# Substitutions in a minibinder against an Lrp/AsnC family regulator

A leucine on a helix of the target, an Lrp/AsnC family transcriptional regulator, sits between the two helices of an 88-residue minibinder. All structures and outcomes described here are computed, and none rests on a binding measurement.

Target sequence: MDEIDSKILQMLEQDSRTSFREMSRALNLSEAGIRKRVIALQNNKVIKKFTIEIDPSKIGINSMSLVGLDVEPQKLLGAVQILCNFPEVKSLSTSAGDHMIMMEIWTKDGRELTKFISDKIGSLEGVKRICPAIILETFKG

Starting binder: HRRSRFSGGSEAEQVRERREILRKGLVLMRALLVSARQGNAEERRLGLRIGRRHFNTHFPRPDPRFRRLRRQFQRIIRQLRRLVRASQ

Modelled complex:
Amino acid sequence: MDEIDSKILQMLEQDSRTSFREMSRALNLSEAGIRKRVIALQNNKVIKKFTIEIDPSKIGINSMSLVGLDVEPQKLLGAVQILCNFPEVKSLSTSAGDHMIMMEIWTKDGRELTKFISDKIGSLEGVKRICPAIILETFKG
Amino acid sequence: HRRSRFSGGSEAEQVRERREILRKGLVLMRALLVSARQGNAEERRLGLRIGRRHFNTHFPRPDPRFRRLRRQFQRIIRQLRRLVRASQ
């Protein structure tokens, strides 16, 4: 990956709908040259996917939380596989910090968050601790 | 990593803090192994992948100051590899 590829990535990070024509003008390269570079970046998985960022409050999601989860060690990998299938779980990571599993969970409201934690997380085998932290305001990201 | 550097006492403090981080990582490594022993082939492959990534994050190169901890991580990775092979 060279300096031109880095500039392409930077432009697409700012606005993924930036056209090849716009990038061609900004970088003084042909559209065909830009297209080939973007395809290569996708093929090499430098660009993993194109997606969108949504304001959850505008689609009826009013509870966003960071949830730490600890389970009995023997249940860790099974819990990961089960939890990854829930659409409410927007991200899930294993961690070597305060919790074994860290999630970002979106629900309609606090009542639905409590129900999801009780019914879907609390019902897992070997749950030791569930530590939700409600997101009040996001200043970056 | 917010501490300013001082004389030799500062280096000793940094090593002690690094060991604490590695010990927490070793707890996760042990959990991966215990989970993989009871898991199916897919879970075993997942455990090995996570374990190797975790090792590479903490031990990109040998460092004598952390040699014992590095070996403990490696031992767990070898056991995870054996479990994956046993699932084939």

That leucine is target L77, and it touches binder S35 on helix 1 and binder E43 and L46 on helix 2. Along helix 1, binder A31, V34 and Q38 cover target P73 and Q74, while binder L28 meets the target loop residue A96. Each mutant carries one substitution in the template, meaning the best binder so far.

## E43R

E43R is predicted to be harmful. The binder's glutamate lies against target L77 and Q81, whereas the arginine mutant cannot be placed on the target with confidence. A longer, positively charged side chain may fit poorly beside this helix.

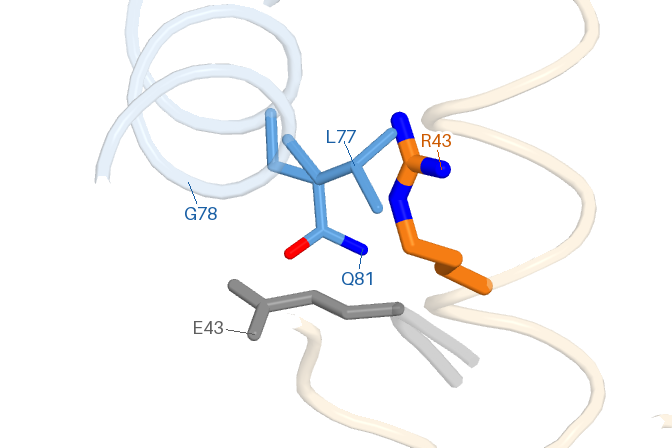
E43R, laid onto the template's pose, is shown with target L77, G78 and Q81 (old side chain gray, new one orange, target residues blue). In every panel, a dashed line is a polar contact in that particular model; the text goes by what most predictions agree on, which may be fewer bonds.

## G47A

With G47A, the modelled interaction gets weaker. This glycine on binder helix 2 only grazes target L77, yet adding a methyl group leaves no reliable model of the complex. The lack of a side chain may be what lets the helix approach the leucine.

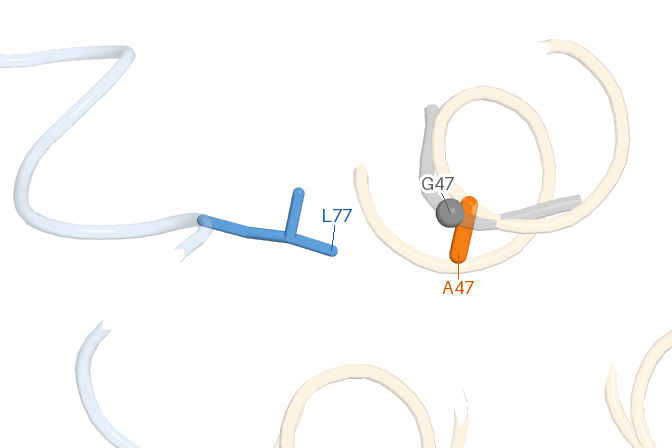
G47A is shown beside target L77.

## A36I

A36I weakens the modelled interaction. The alanine on binder helix 1 has only marginal contact with target L77, and with isoleucine the binder's placement becomes uncertain. There may be too little room for a bulky, branched side chain.

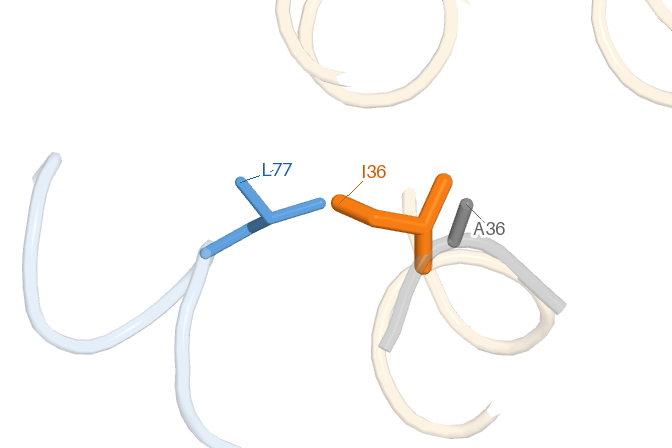
A36I, laid onto the template's pose, is shown with target L77.

## S35Y

Tyrosine in place of S35 is predicted to be harmful. The binder's serine nestles against target Q74 and L77 and hydrogen-bonds to the backbone of Q74, L76 and L77. The mutant has no dependable binding position, probably because an aromatic ring cannot fit where a small hydroxyl meets the start of the target helix.

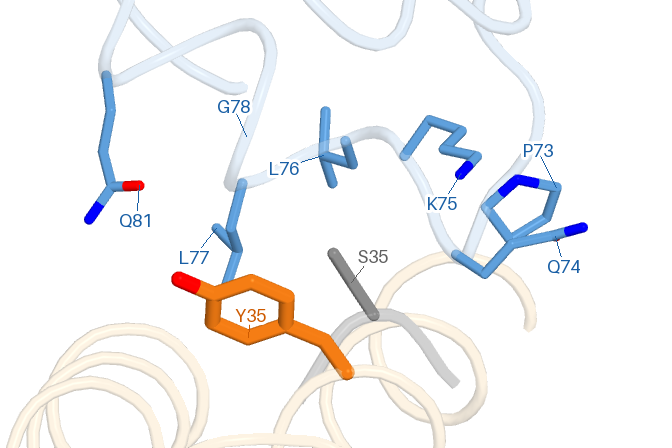
S35Y is shown with target P73 through G78 and Q81.

## A31F

A31F is predicted to be harmless, but brings no clear gain and is not kept. The binder's alanine rests on target P73, and phenylalanine keeps that contact while also reaching M100. The position appears to have room for a ring, though an added contact need not improve a design.

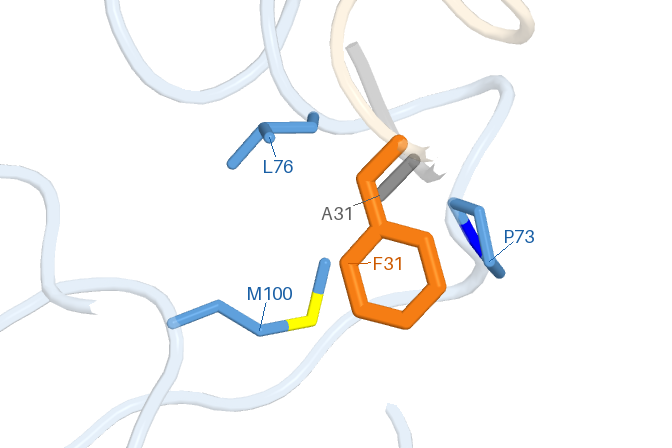
A31F is shown with target P73, L76 and M100.

## H58L

The modelled interaction gets stronger with H58L, and this mutant becomes the template. Neither histidine nor leucine at this helix 2 position has a consistent contact with the target. The gains appear on helix 1, where binder K24 now lies against target G97 and forms a salt bridge with D98, and binder L32 meets target L76. Leucine favors helical structure and may help the binder's helices settle together, but the contacts do not show how the effect travels.

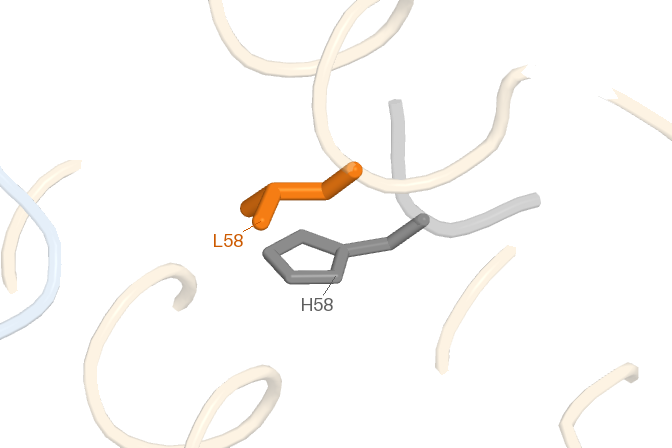
H58L is shown with no target residue near enough to draw.

## L28H

L28H is predicted to be harmful. In the current template, the binder's leucine sits against T94, S95 and M100 on the target's strands. Histidine leaves the binder without a convincing placement, which suggests that a polar ring is a poor substitute for an aliphatic side chain next to the methionine.

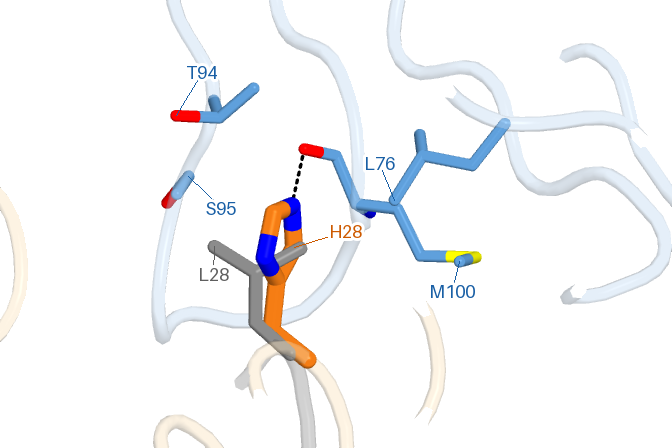
L28H is shown with target L76, T94, S95 and M100.

## K24H

Replacing K24 with histidine makes the modelled interaction weaker. The binder's lysine touches target G97 and pairs with D98, while histidine merely brushes A96. Being shorter and mostly uncharged, histidine is probably unable to serve as the aspartate's partner.

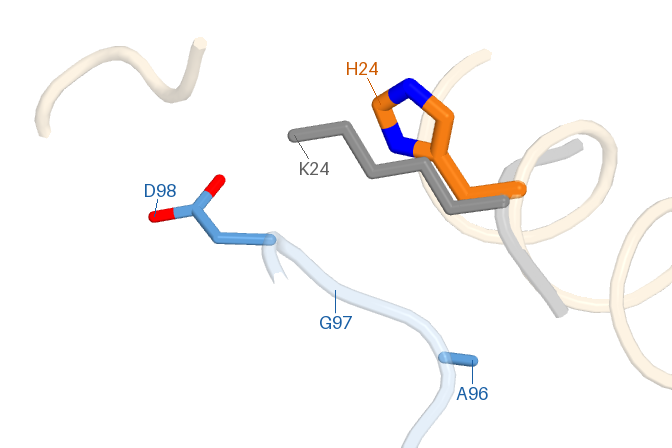
K24H is shown with target A96, G97 and D98.

## E43Q

E43Q is predicted to be helpful, and it joins H58L in the template. Just before this substitution, the binder's glutamate contacts only target L77. Glutamine keeps that contact, lies against target Q81 and hydrogen-bonds to it. The two side chains are nearly the same size, so the likely advantage is the neutral amide, which can donate hydrogen bonds as well as accept them.

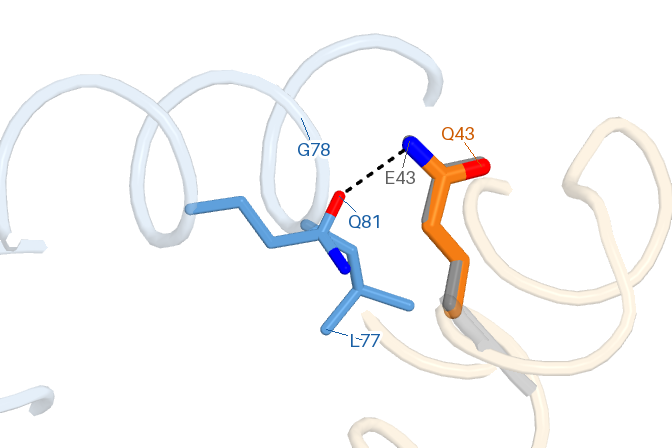
E43Q is shown with target L77, G78 and Q81.

## I50M

With I50M the modelled interaction gets much stronger, so the template now carries H58L, E43Q and I50M. The isoleucine on binder helix 2 only skims target L77 and T94, whereas methionine settles against L77. Its flexible, unbranched chain plausibly reaches the leucine more easily. The gain comes even though binder L28 loses its packing against target S95, and binder H54 its packing against T94.

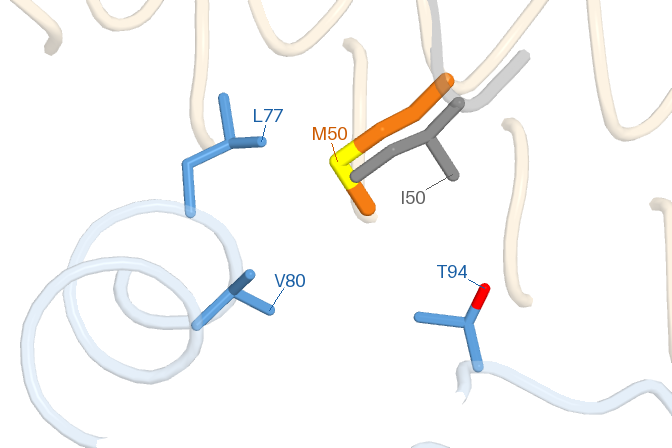
I50M is shown with target L77, V80 and T94.

## A36I again

On this template, A36I is predicted to be very harmful. Like alanine, isoleucine hardly touches target L77, but the surrounding contacts change. Binder L28 takes over from L32 at target L76, binder Q38 loses Q74, and binder Q43 no longer packs against Q81. The added bulk seems to disturb the fit of both helices.

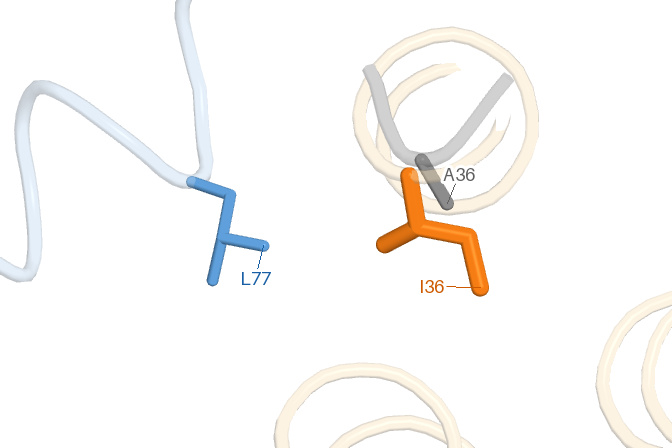
A36I is shown next to target L77.

## A36T

Threonine at position 36 gives a weaker modelled interaction. Contact with target L77 stays marginal, while binder Q38 loses its packing against target Q74, and binder Q43 against L77. Threonine and isoleucine both branch close to the backbone, so crowding or a poorer fit to the helix could explain both results.

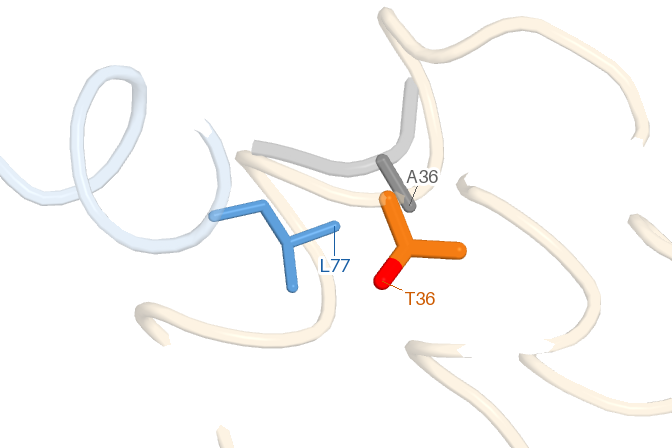
A36T is shown with target L77.

## K24I

K24I is predicted to be harmful. The template's lysine runs along target A96 and G97 and forms the salt bridge with D98. Isoleucine retains only the A96 contact, and binder L28 also loses its packing against target T94. As with histidine, the missing charge pair is a likely cause.

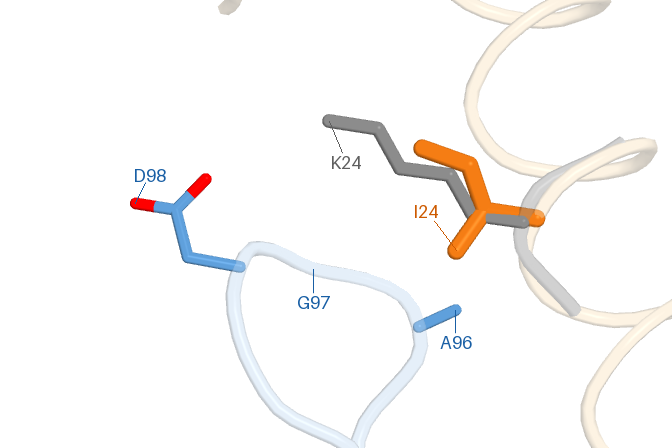
K24I is shown with target A96, G97 and D98.

## K24R

K24R leaves the modelled interaction about the same, and the template keeps its lysine. Arginine reproduces the contacts with target A96 and G97 and the salt bridge with D98. Taken with the histidine and isoleucine mutants, this suggests that the loop needs a long, positively charged partner and accepts either one.

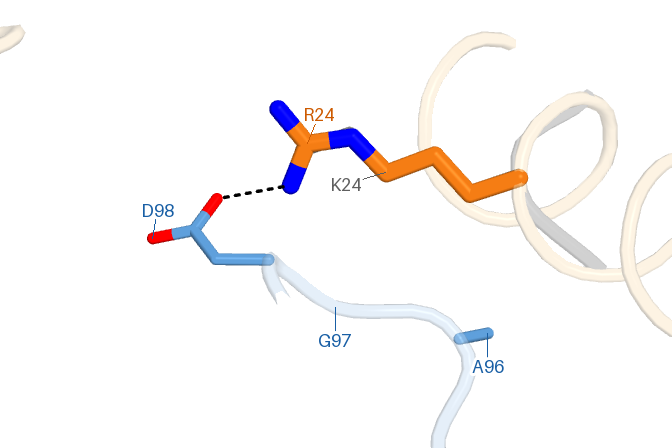
K24R is shown beside target A96, G97 and D98.

## G47Q

The modelled interaction gets much weaker with G47Q. Glycine lies at the edge of contact with target L77, and the glutamine mutant yields no trustworthy complex. Since alanine also does harm here, the simplest reading is that position 47 has little space for a side chain.

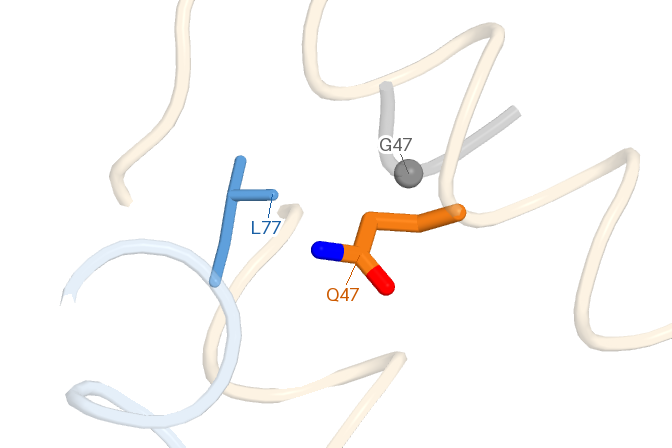
G47Q is shown with target L77.

## L28V

L28V is predicted to be harmless, with no gain to carry forward. The binder's leucine rests on target T94 and M100, while the shorter valine makes only glancing contact with L76, T94, S95 and M100. Elsewhere, binder A31 gains packing against target L76 and binder H54 against T94, as binder Q43 loses it against L77. These shifts may roughly cancel.

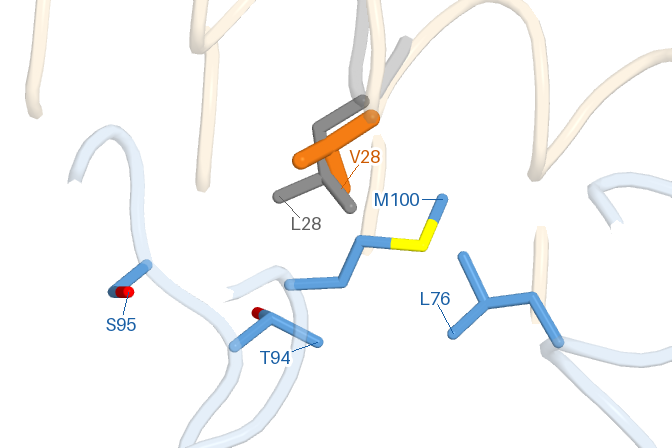
L28V is shown with target L76, T94, S95 and M100.

## S35T

S35T greatly weakens the modelled interaction. The template's serine hydrogen-bonds to the backbone of target Q74 and L77. Threonine still touches L77, but its backbone partners are P73 and Q74. Binder V34, Q38 and L28 lose their packing against target P73, Q74 and T94, respectively, although L28 gains target S95 and binder A31 gains L76. The extra methyl group appears to displace the hydroxyl and shift helix 1 with it.

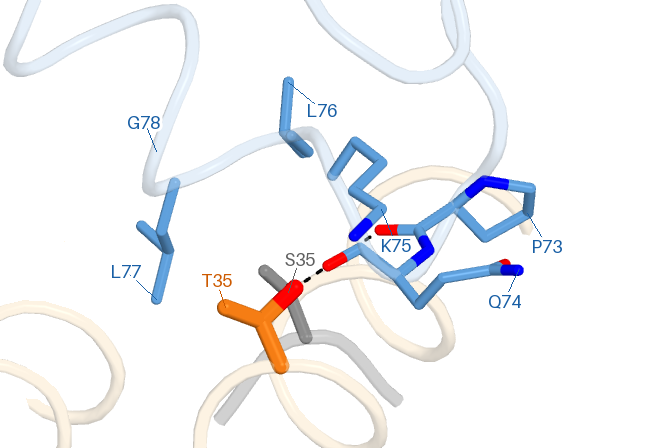
S35T is shown with target P73 through G78.

## L46S

Serine in place of L46 is predicted to be very harmful. The binder's leucine covers target L77 and Q81, whereas serine makes no lasting contact, and nearby binder Q43 also comes away from L77. A small polar side chain probably leaves a gap in the nonpolar cover around the target leucine.

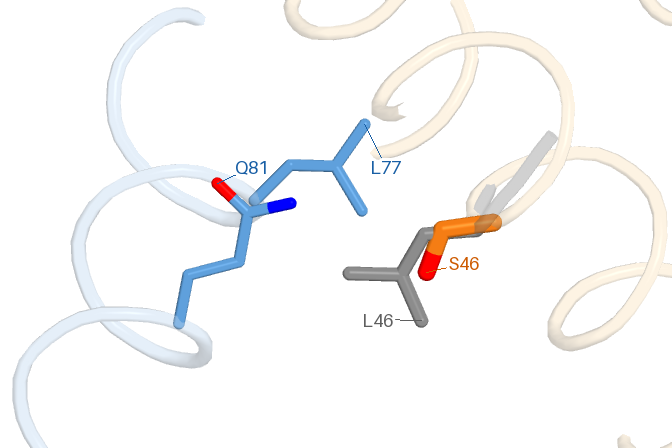
L46S is shown with target L77 and Q81.

## The resulting binder

The best design carries H58L, E43Q and I50M. Its modelled interaction is much stronger than that of the starting binder, and its interface is predicted with confidence.

Final binder: HRRSRFSGGSEAEQVRERREILRKGLVLMRALLVSARQGNAEQRRLGLRMGRRHFNTLFPRPDPRFRRLRRQFQRIIRQLRRLVRASQ

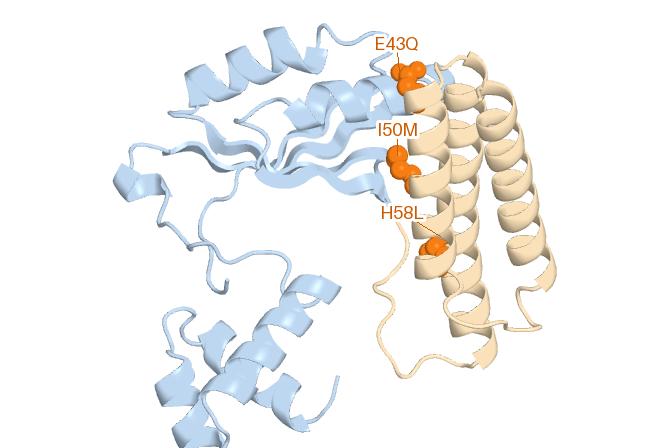
The whole final complex is shown with the target in pale blue, the binder in pale orange and the side chains that differ from the start as orange spheres.

## What this target wants from a binder

The predictions favor a close, largely nonpolar enclosure of target L77, built from binder L32, L46 and a flexible methionine at 50. At its rim they favor glutamine at 43, hydrogen-bonded to target Q81, over glutamate or arginine. Serine at 35 ties the binder to the backbone of target Q74 and L77, while binder A31, V34 and Q38 cover P73 and Q74.

Toward the target's strands and loop, the models favor an aliphatic residue at binder position 28 and lysine or arginine at 24 to pair with target D98. Binder H54 adds a hydrogen bond to target T94. Position 31 tolerates phenylalanine, and leucine is preferred to histidine at 58 despite lying outside the interface.

The predictions argue against enlarging binder S35, A36 or G47, even though the last two scarcely touch the target. They also argue against putting a polar residue at 28 or 46, or removing the positive charge at 24.